# Binder Design Against ThiS, One Variant at a Time

The target is thiamine biosynthesis protein ThiS from Actinomycetes.

Target sequence: MTTPTITVTLHGETTTLPACTVADIVARVTGTDNPQGVAIAVNNHVVVRSTWDQPLADGDTIEVLTAVQGG

Starting binder, the first baseline: DKFTFKDLKNNLKKLLRQARKNAKKHANKKESKLIVSHVSKYFKLLLKGASFESLDKFYEKSLKKIPEYTAEIYIFFAAKGFKLYKEYLKSQ

Predicted complex (target, then binder):
């Protein structure tokens, strides 16, 4: 069995990854499985934390933003 | 001039419309209005040139009031607005 790859746009740059979920991209970008103050949009639609197990699709555009300041 | 105050204002207005669409998708009418009002006020502070300390205080107050399941909508749009504001400041 092989894991298919997908190509996504992450912060304006094309990236090829093994098929994965929103949670996987969040972990890749933030360096942690449980980041605080983080928000994600896929194709300009915010994906709330309870739905981060959602798979990413070929051609998705992804943006991961962290909180402005920690205070 | 590459990035004017009018450009900032117009882009924040577009972001606010997107915030409204996203809030309606994930929250009931009451919660959607709450989220949008907090995004709108955050953007007004940006347009007024509020200090980063004032922005941070308002942001933290907003997080305490917005329901946790929908807080990520506020987080996303406040962060985008702040990023855009920083780009505006660099252009000056």
């Amino acid at each position: 069995m092989t894991t298919p790859t997908i190509t996504v746009t992450l912060h304006g740059e094309t990236t090829t990854l093994p098929a994965c979920t929103v949670a996987d991209i969040v972990a890749r970008v933030t360096g942690t499985d449980n980041p605080q103050g983080v928000a994600i949009a896929v194709n300009n639609h915010v994906v709330v934390r309870s739905t981060w197990d959602q798979p990413l699709a070929d051609g998705d555009t992804i943006e991961v933003l962290t909180a402005v300041q920690g205070g | 001039d590459k990035f004017t105050f009018k450009d900032l204002k117009n882009n924040l207005k577009k972001l606010l419309r997107q915030a409204r669409k996203n809030a309606k998708k994930h929250a009931n009418k009451k919660e959607s209005k709450l989220i949008v009002s907090h995004v709108s006020k955050y953007f007004k502070l940006l347009l007024k040139g509020a200090s980063f300390e004032s922005l941070d205080k308002f942001y933290e107050k907003s997080l305490k009031k917005i329901p946790e399941y929908t807080a990520e909508i506020y987080i996303f749009f406040a962060a985008k607005g702040f990023k855009l504001y920083k780009e505006y400041l660099k252009s000056q």

Every structure and every binding effect described here is computed; none has been measured in a laboratory.

## 1. E72→W and I73→W

Were the binder to take on E72→W and I73→W, the result would be a large loss of predicted binding, so the starting design remains the baseline. Both positions sit on helix 4. In the baseline, E72 lies against the target's loop residues V48 and R49, hydrogen-bonds to the backbone of R49 and forms a salt bridge with it, while I73 packs against V46. The model finds no reliable placement for the variant, so its new contacts cannot be read. A likely factor is that tryptophan is bulky and carries no charge to pair with R49.

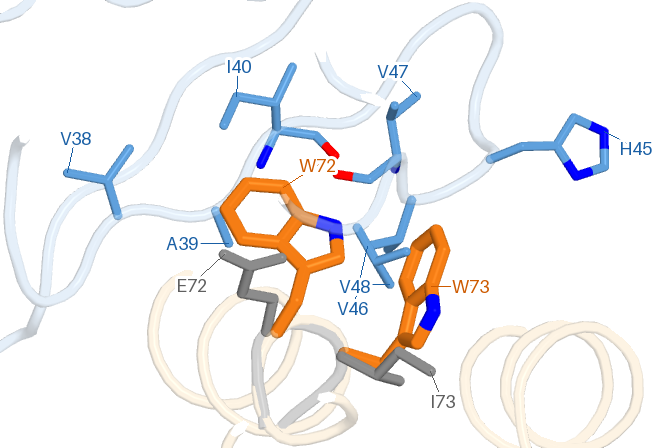
E72→W and I73→W laid onto the earlier design's pose, with the old side chains gray, the new ones orange and target residues, including V46 and V48, blue. Dashes in these pictures mark polar contacts in a single prediction; some don't hold up in repeat predictions, and the text doesn't count them.

## 2. E72→Q, F76→I and K80→D

The binder is changed by E72→Q, F76→I and K80→D, all on helix 4. What follows for predicted binding is severe impairment, and the baseline stands. F76 is the broadest contact here, touching the target's A39, I40, A41, V46, E63 and L65. K80 packs on E63 and L65 and pairs its positive charge with E63. No trustworthy pose emerges for the variant. K80→D probably contributes, since it sets a negative charge near the negative E63, but the three mutations cannot be separated.

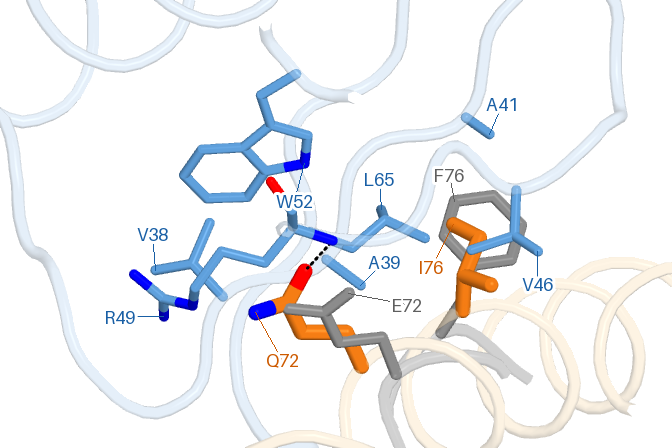
E72→Q and F76→I, drawn with target residues including A39, V46, R49 and L65.

## 3. I73→L and F82→Y

From what the model says, I73→L and F82→Y together likely diminish binding, and the baseline is kept. On helix 4, I73 rests on the target's V46 and F82 on V68, two greasy loop residues. The variant's own contacts are not reliably modelled. Leucine is as hydrophobic as isoleucine but differently shaped, and tyrosine adds a polar hydroxyl near V68; either change could matter, and the contacts do not say which.

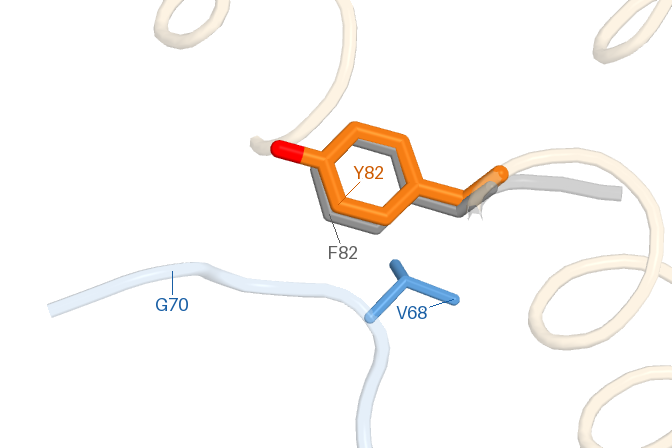
F82→Y, drawn beside the target's V68 and G70.

## 4. K25→R and E72→D

If this binder is edited by K25→R and E72→D, it is predicted to bind the target more strongly, and the variant becomes the new baseline. On helix 1, K25 only grazes the target's H45, whereas R25 packs against it and hydrogen-bonds to it. On helix 4, the shorter D72 keeps its contact with V48 and its hydrogen bond to the backbone of R49, but gives up the salt bridge. I75 also loses its contact with G37. The firmer hold on H45 may outweigh these losses, though the two mutations arrive together.

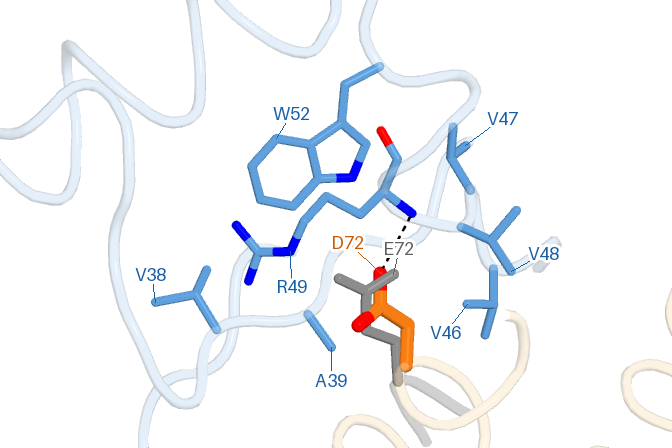
E72→D, drawn with target residues including V48, R49 and W52.

## 5. R25→K, F52→Y and D72→E

Predicted binding of the binder after R25→K, F52→Y and D72→E is worse than that of the baseline, which therefore stays. Two of these mutations restore the starting residues. K25 again barely reaches the target's H45, while E72 regains its salt bridge with R49. Position 52, on helix 3, has no steady target contact before or after. The recovered salt bridge evidently does not make up for the whole change, which suggests that the R25 and D72 pair is worth keeping, though F52→Y may share the blame.

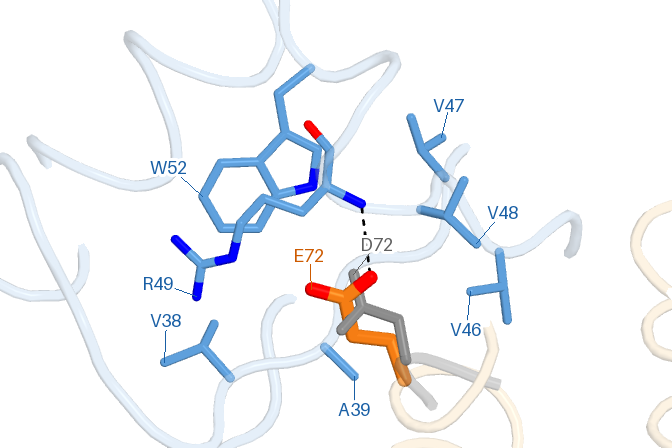
D72→E, drawn with target residues including V48, R49 and W52.

## 6. Y59→F, K83→I and K86→I

Were the binder to take on Y59→F, K83→I and K86→I, the result would be a large loss of predicted binding, and the baseline is unchanged. Y59, on helix 3, packs on the target's V68. On helix 4, K83 scarcely meets L65 and K86 has no steady contact. The variant has no dependable pose. So few contacts are at stake that they do not explain the size of the drop; one possibility is that swapping two charged lysines for greasy isoleucines disturbs the binder itself.

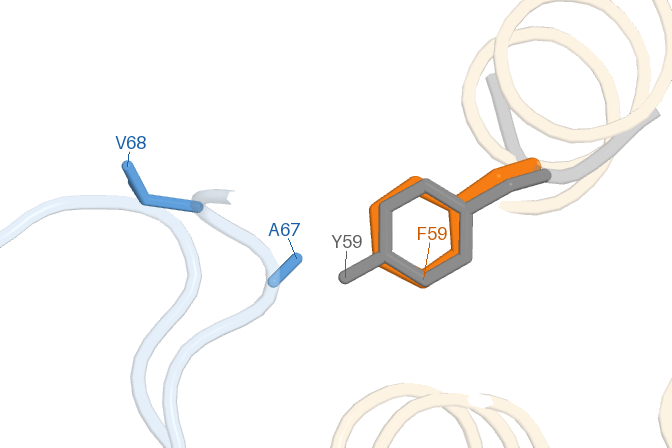
Y59→F, drawn beside the target's A67 and V68.

## 7. R25→K, Y59→T and F76→Y

The binder is changed by R25→K, Y59→T and F76→Y. What follows for predicted binding is no clear net effect, so the baseline is retained. K25 loses H45, and T59 only brushes A67. Y76 stays on the target's A41, V46 and L65 and gains a hydrogen bond to E63, but leaves A39 and I40. Elsewhere, the binder's D56 picks up V68 and the backbone of Q69, and I75 regains G37, while H26, I73 and K80 each lose a contact. Gains and losses may simply offset. Tyrosine remains aromatic, which may help it stand in for phenylalanine.

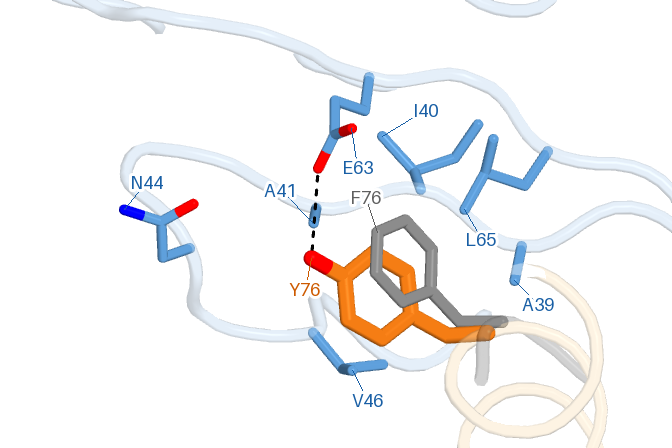
F76→Y, drawn with target residues including A41, V46, E63 and L65.

## 8. D72→E and F76→H

From what the model says, D72→E and F76→H together likely diminish binding greatly, and the baseline holds. D72 touches the target's V48 and hydrogen-bonds to the backbone of R49; F76 covers its wide patch from A39 to L65. No confident arrangement is found for the variant. Histidine is an aromatic residue too, but smaller and more polar than phenylalanine, so it is probably a poor match for this largely hydrophobic patch.

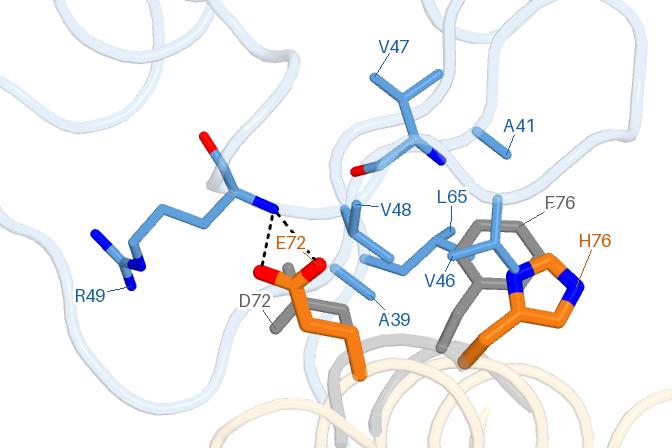
D72→E and F76→H, drawn with target residues including A41, V46, V48, R49 and L65.

## 9. I75→T and F76→N

If this binder is edited by I75→T and F76→N, it is predicted to bind the target far less strongly, and the baseline remains. These neighbors on helix 4 both face the target's strands: I75 packs on A39, and F76 on A39, I40, A41, E63 and L65, as well as the loop residue V46. The variant cannot be placed with confidence. Both replacements are more polar than the originals, which likely weakens hydrophobic packing.

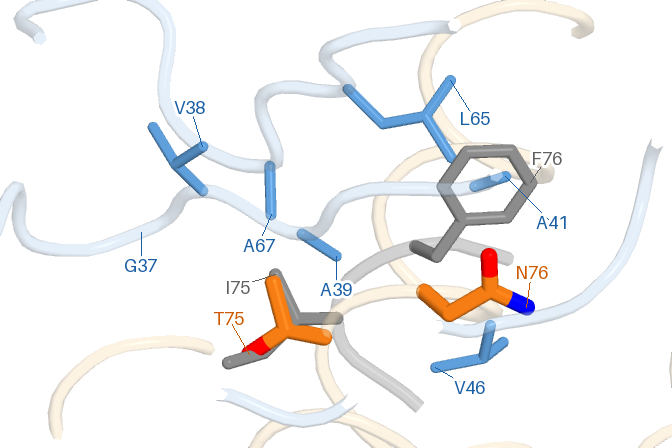
I75→T and F76→N, drawn with target residues including V38, A39, V46 and L65.

## 10. F77→L and A79→L

Predicted binding of the binder after F77→L and A79→L is about on par with that of the baseline, which is not replaced. On helix 4, F77 packs on the target's V46, and L77 hardly meets it. A79 touches only L65, while the larger L79 reaches L65, T66 and A67. F82 loses V68. The extra surface covered at 79 may be paid for by what is lost at 77 and 82.

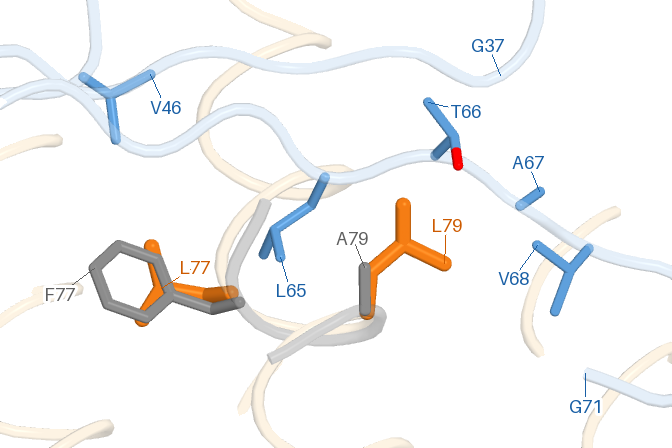
F77→L and A79→L, drawn with target residues including V46, L65, T66 and A67.

## 11. Y59→E, F76→L and K80→Y

Were the binder to take on Y59→E, F76→L and K80→Y, the result would be a large loss of predicted binding, leaving the baseline in place. Y59 packs on the target's V68, F76 fills its broad patch, and K80 packs on E63 and L65 while holding a salt bridge with E63. The new contacts are not reliably modelled. K80→Y removes the charge that pairs with E63, and Y59→E puts a charge beside greasy V68; both are plausible faults, but neither is isolated.

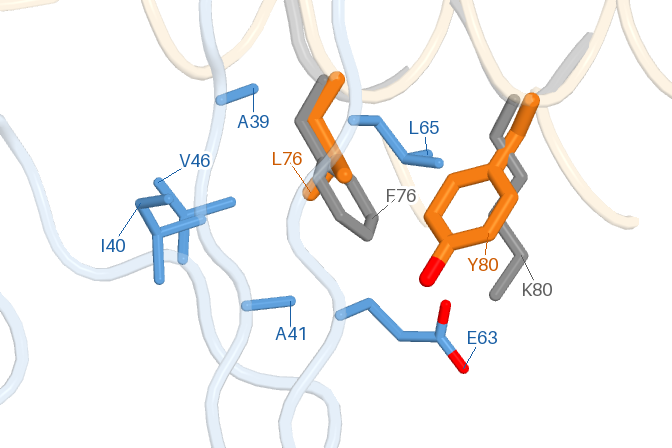
F76→L and K80→Y, drawn with target residues including A41, V46, E63 and L65.

## 12. Y59→G and I73→M

The binder is changed by Y59→G and I73→M. What follows for predicted binding is severe impairment, and the baseline is kept. Y59 packs on the target's V68 and I73 on V46. The model offers no reliable pose. Glycine has no side chain with which to cover V68, and it tends to loosen helices, so Y59→G is a reasonable suspect; I73→M cannot be cleared.

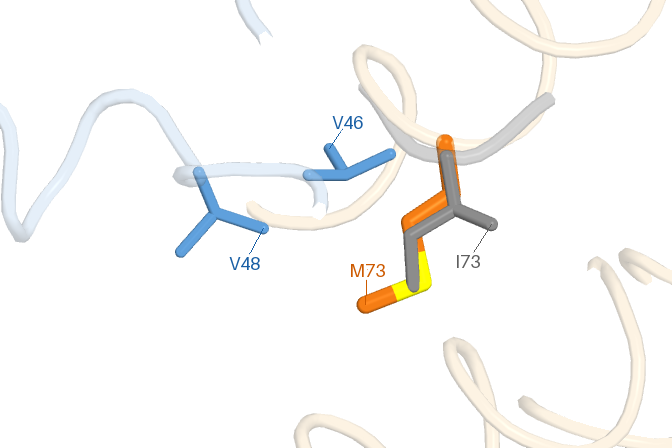
I73→M, drawn beside the target's V46 and V48.

## 13. L15→S and Q18→L

From what the model says, L15→S and Q18→L together likely enhance binding by a large margin, and the variant becomes the new baseline. Both lie on helix 1, and neither original residue has a steady target contact. S15 still has none, while L18 now packs on the target's loop residue N44. K80 loses its packing on E63. One added contact hardly accounts for so large a gain, so much of it remains unexplained.

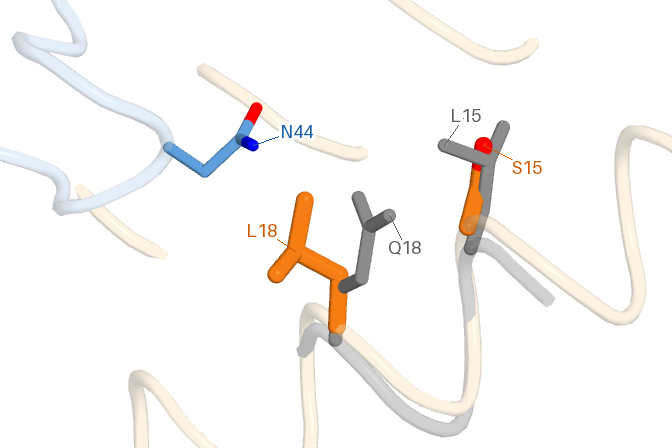
L15→S and Q18→L, drawn beside the target's N44.

## 14. Y59→F, I73→V and A78→S

If this binder is edited by Y59→F, I73→V and A78→S, it is predicted to bind the target more strongly, and the variant takes over as the baseline. F59 packs on the target's A67 just as Y59 does, V73 keeps its hold on V46, and position 78, on helix 4, has no steady contact either way. The visible gain is elsewhere: the binder's D56, on helix 3, now packs on Q69 and G70 and hydrogen-bonds to the backbone of G70. That may be the source of the improvement, though no single mutation can claim it.

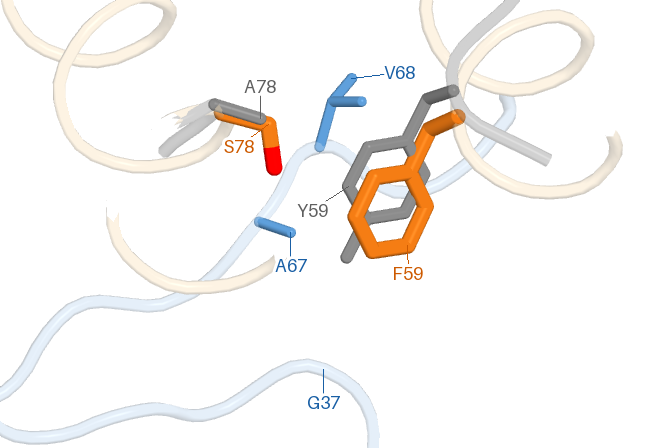
Y59→F and A78→S, drawn with the target's G37, A67 and V68.

## 15. L55→I and I75→N

Predicted binding of the binder after L55→I and I75→N is far worse than that of the baseline, which stays. L55, on helix 3, packs on the target's V68, and I55 loses it. I75 packs on G37, V38 and A39, whereas N75 only skims A39 and A67. D56 also leaves G70, and D72 gives up its packing and salt bridge with R49. Polar asparagine is likely a poor substitute against this hydrophobic stretch, though L55→I may add to the harm.

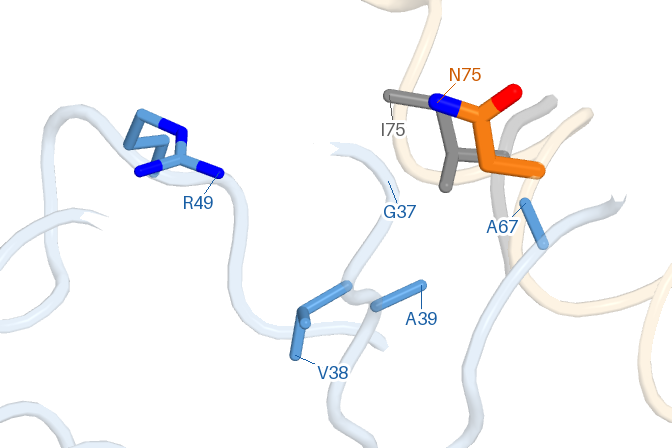
I75→N, drawn with target residues including G37, V38, A39 and A67.

## 16. L46→V and E53→K

Were the binder to take on L46→V and E53→K, the result would be little or no change in predicted binding, and the baseline is not replaced. L46, on helix 2, and E53, on helix 3, have no steady target contact before or after. That fits the flat outcome, even though E53→K reverses a charge.

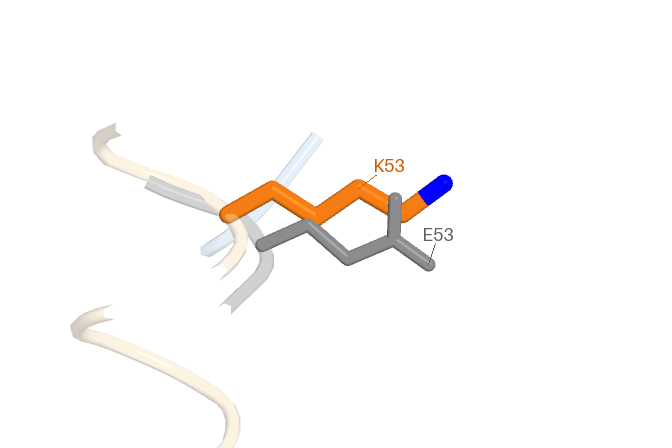
E53→K, at a position with no target residue close enough to be drawn.

## The final design

The best design is the baseline set by Y59→F, I73→V and A78→S, which also carries K25→R, E72→D, L15→S and Q18→L. It is predicted to bind far more strongly than the starting binder.

Final binder: DKFTFKDLKNNLKKSLRLARKNAKRHANKKESKLIVSHVSKYFKLLLKGASFESLDKFFEKSLKKIPEYTADVYIFFSAKGFKLYKEYLKSQ

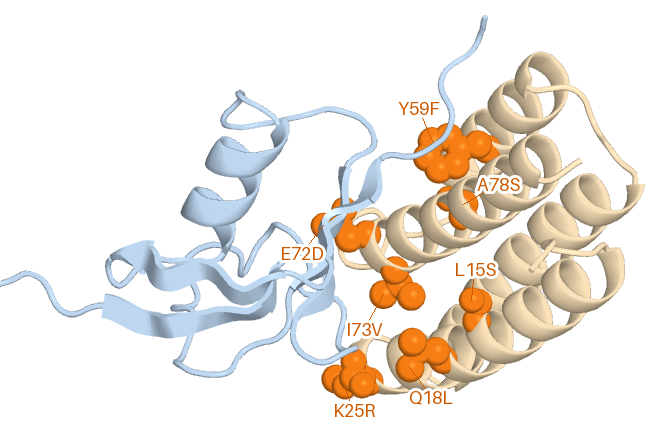
The whole final complex, with the target pale blue, the binder pale orange and the side chains that differ from the start shown as orange spheres.

## What this target wants from a binder

The predictions favor a hydrophobic helix 4 laid across the target's strands and the loop around V46. Position 76 is its center and appears to want a large aromatic side chain: F is best supported and Y is tolerated in one combination, while every variant with I, L, H or N there fares far worse, always alongside other mutations. Position 75 favors a greasy residue such as I over T or N. Position 73 suits I or V, with W, L and M appearing only in weaker combinations.

Charge matters at the edges. K80 answers the target's E63, and variants with D or Y there do badly. An acid at 72 serves R49, with D favored over E only in company with R25, which reaches H45. On helix 3, F or Y at 59 covers A67 or V68, L55 adds to V68, and D56 can hold the loop at G70. On helix 1, L18 meets N44, within a pair whose large benefit is not fully explained.

What the predictions advise against is polar side chains facing the strands, lost or reversed charge opposite E63, and tryptophan at 72 and 73. Because nearly all these mutations were tested in groups, each lesson is a lead to test singly, not a settled rule.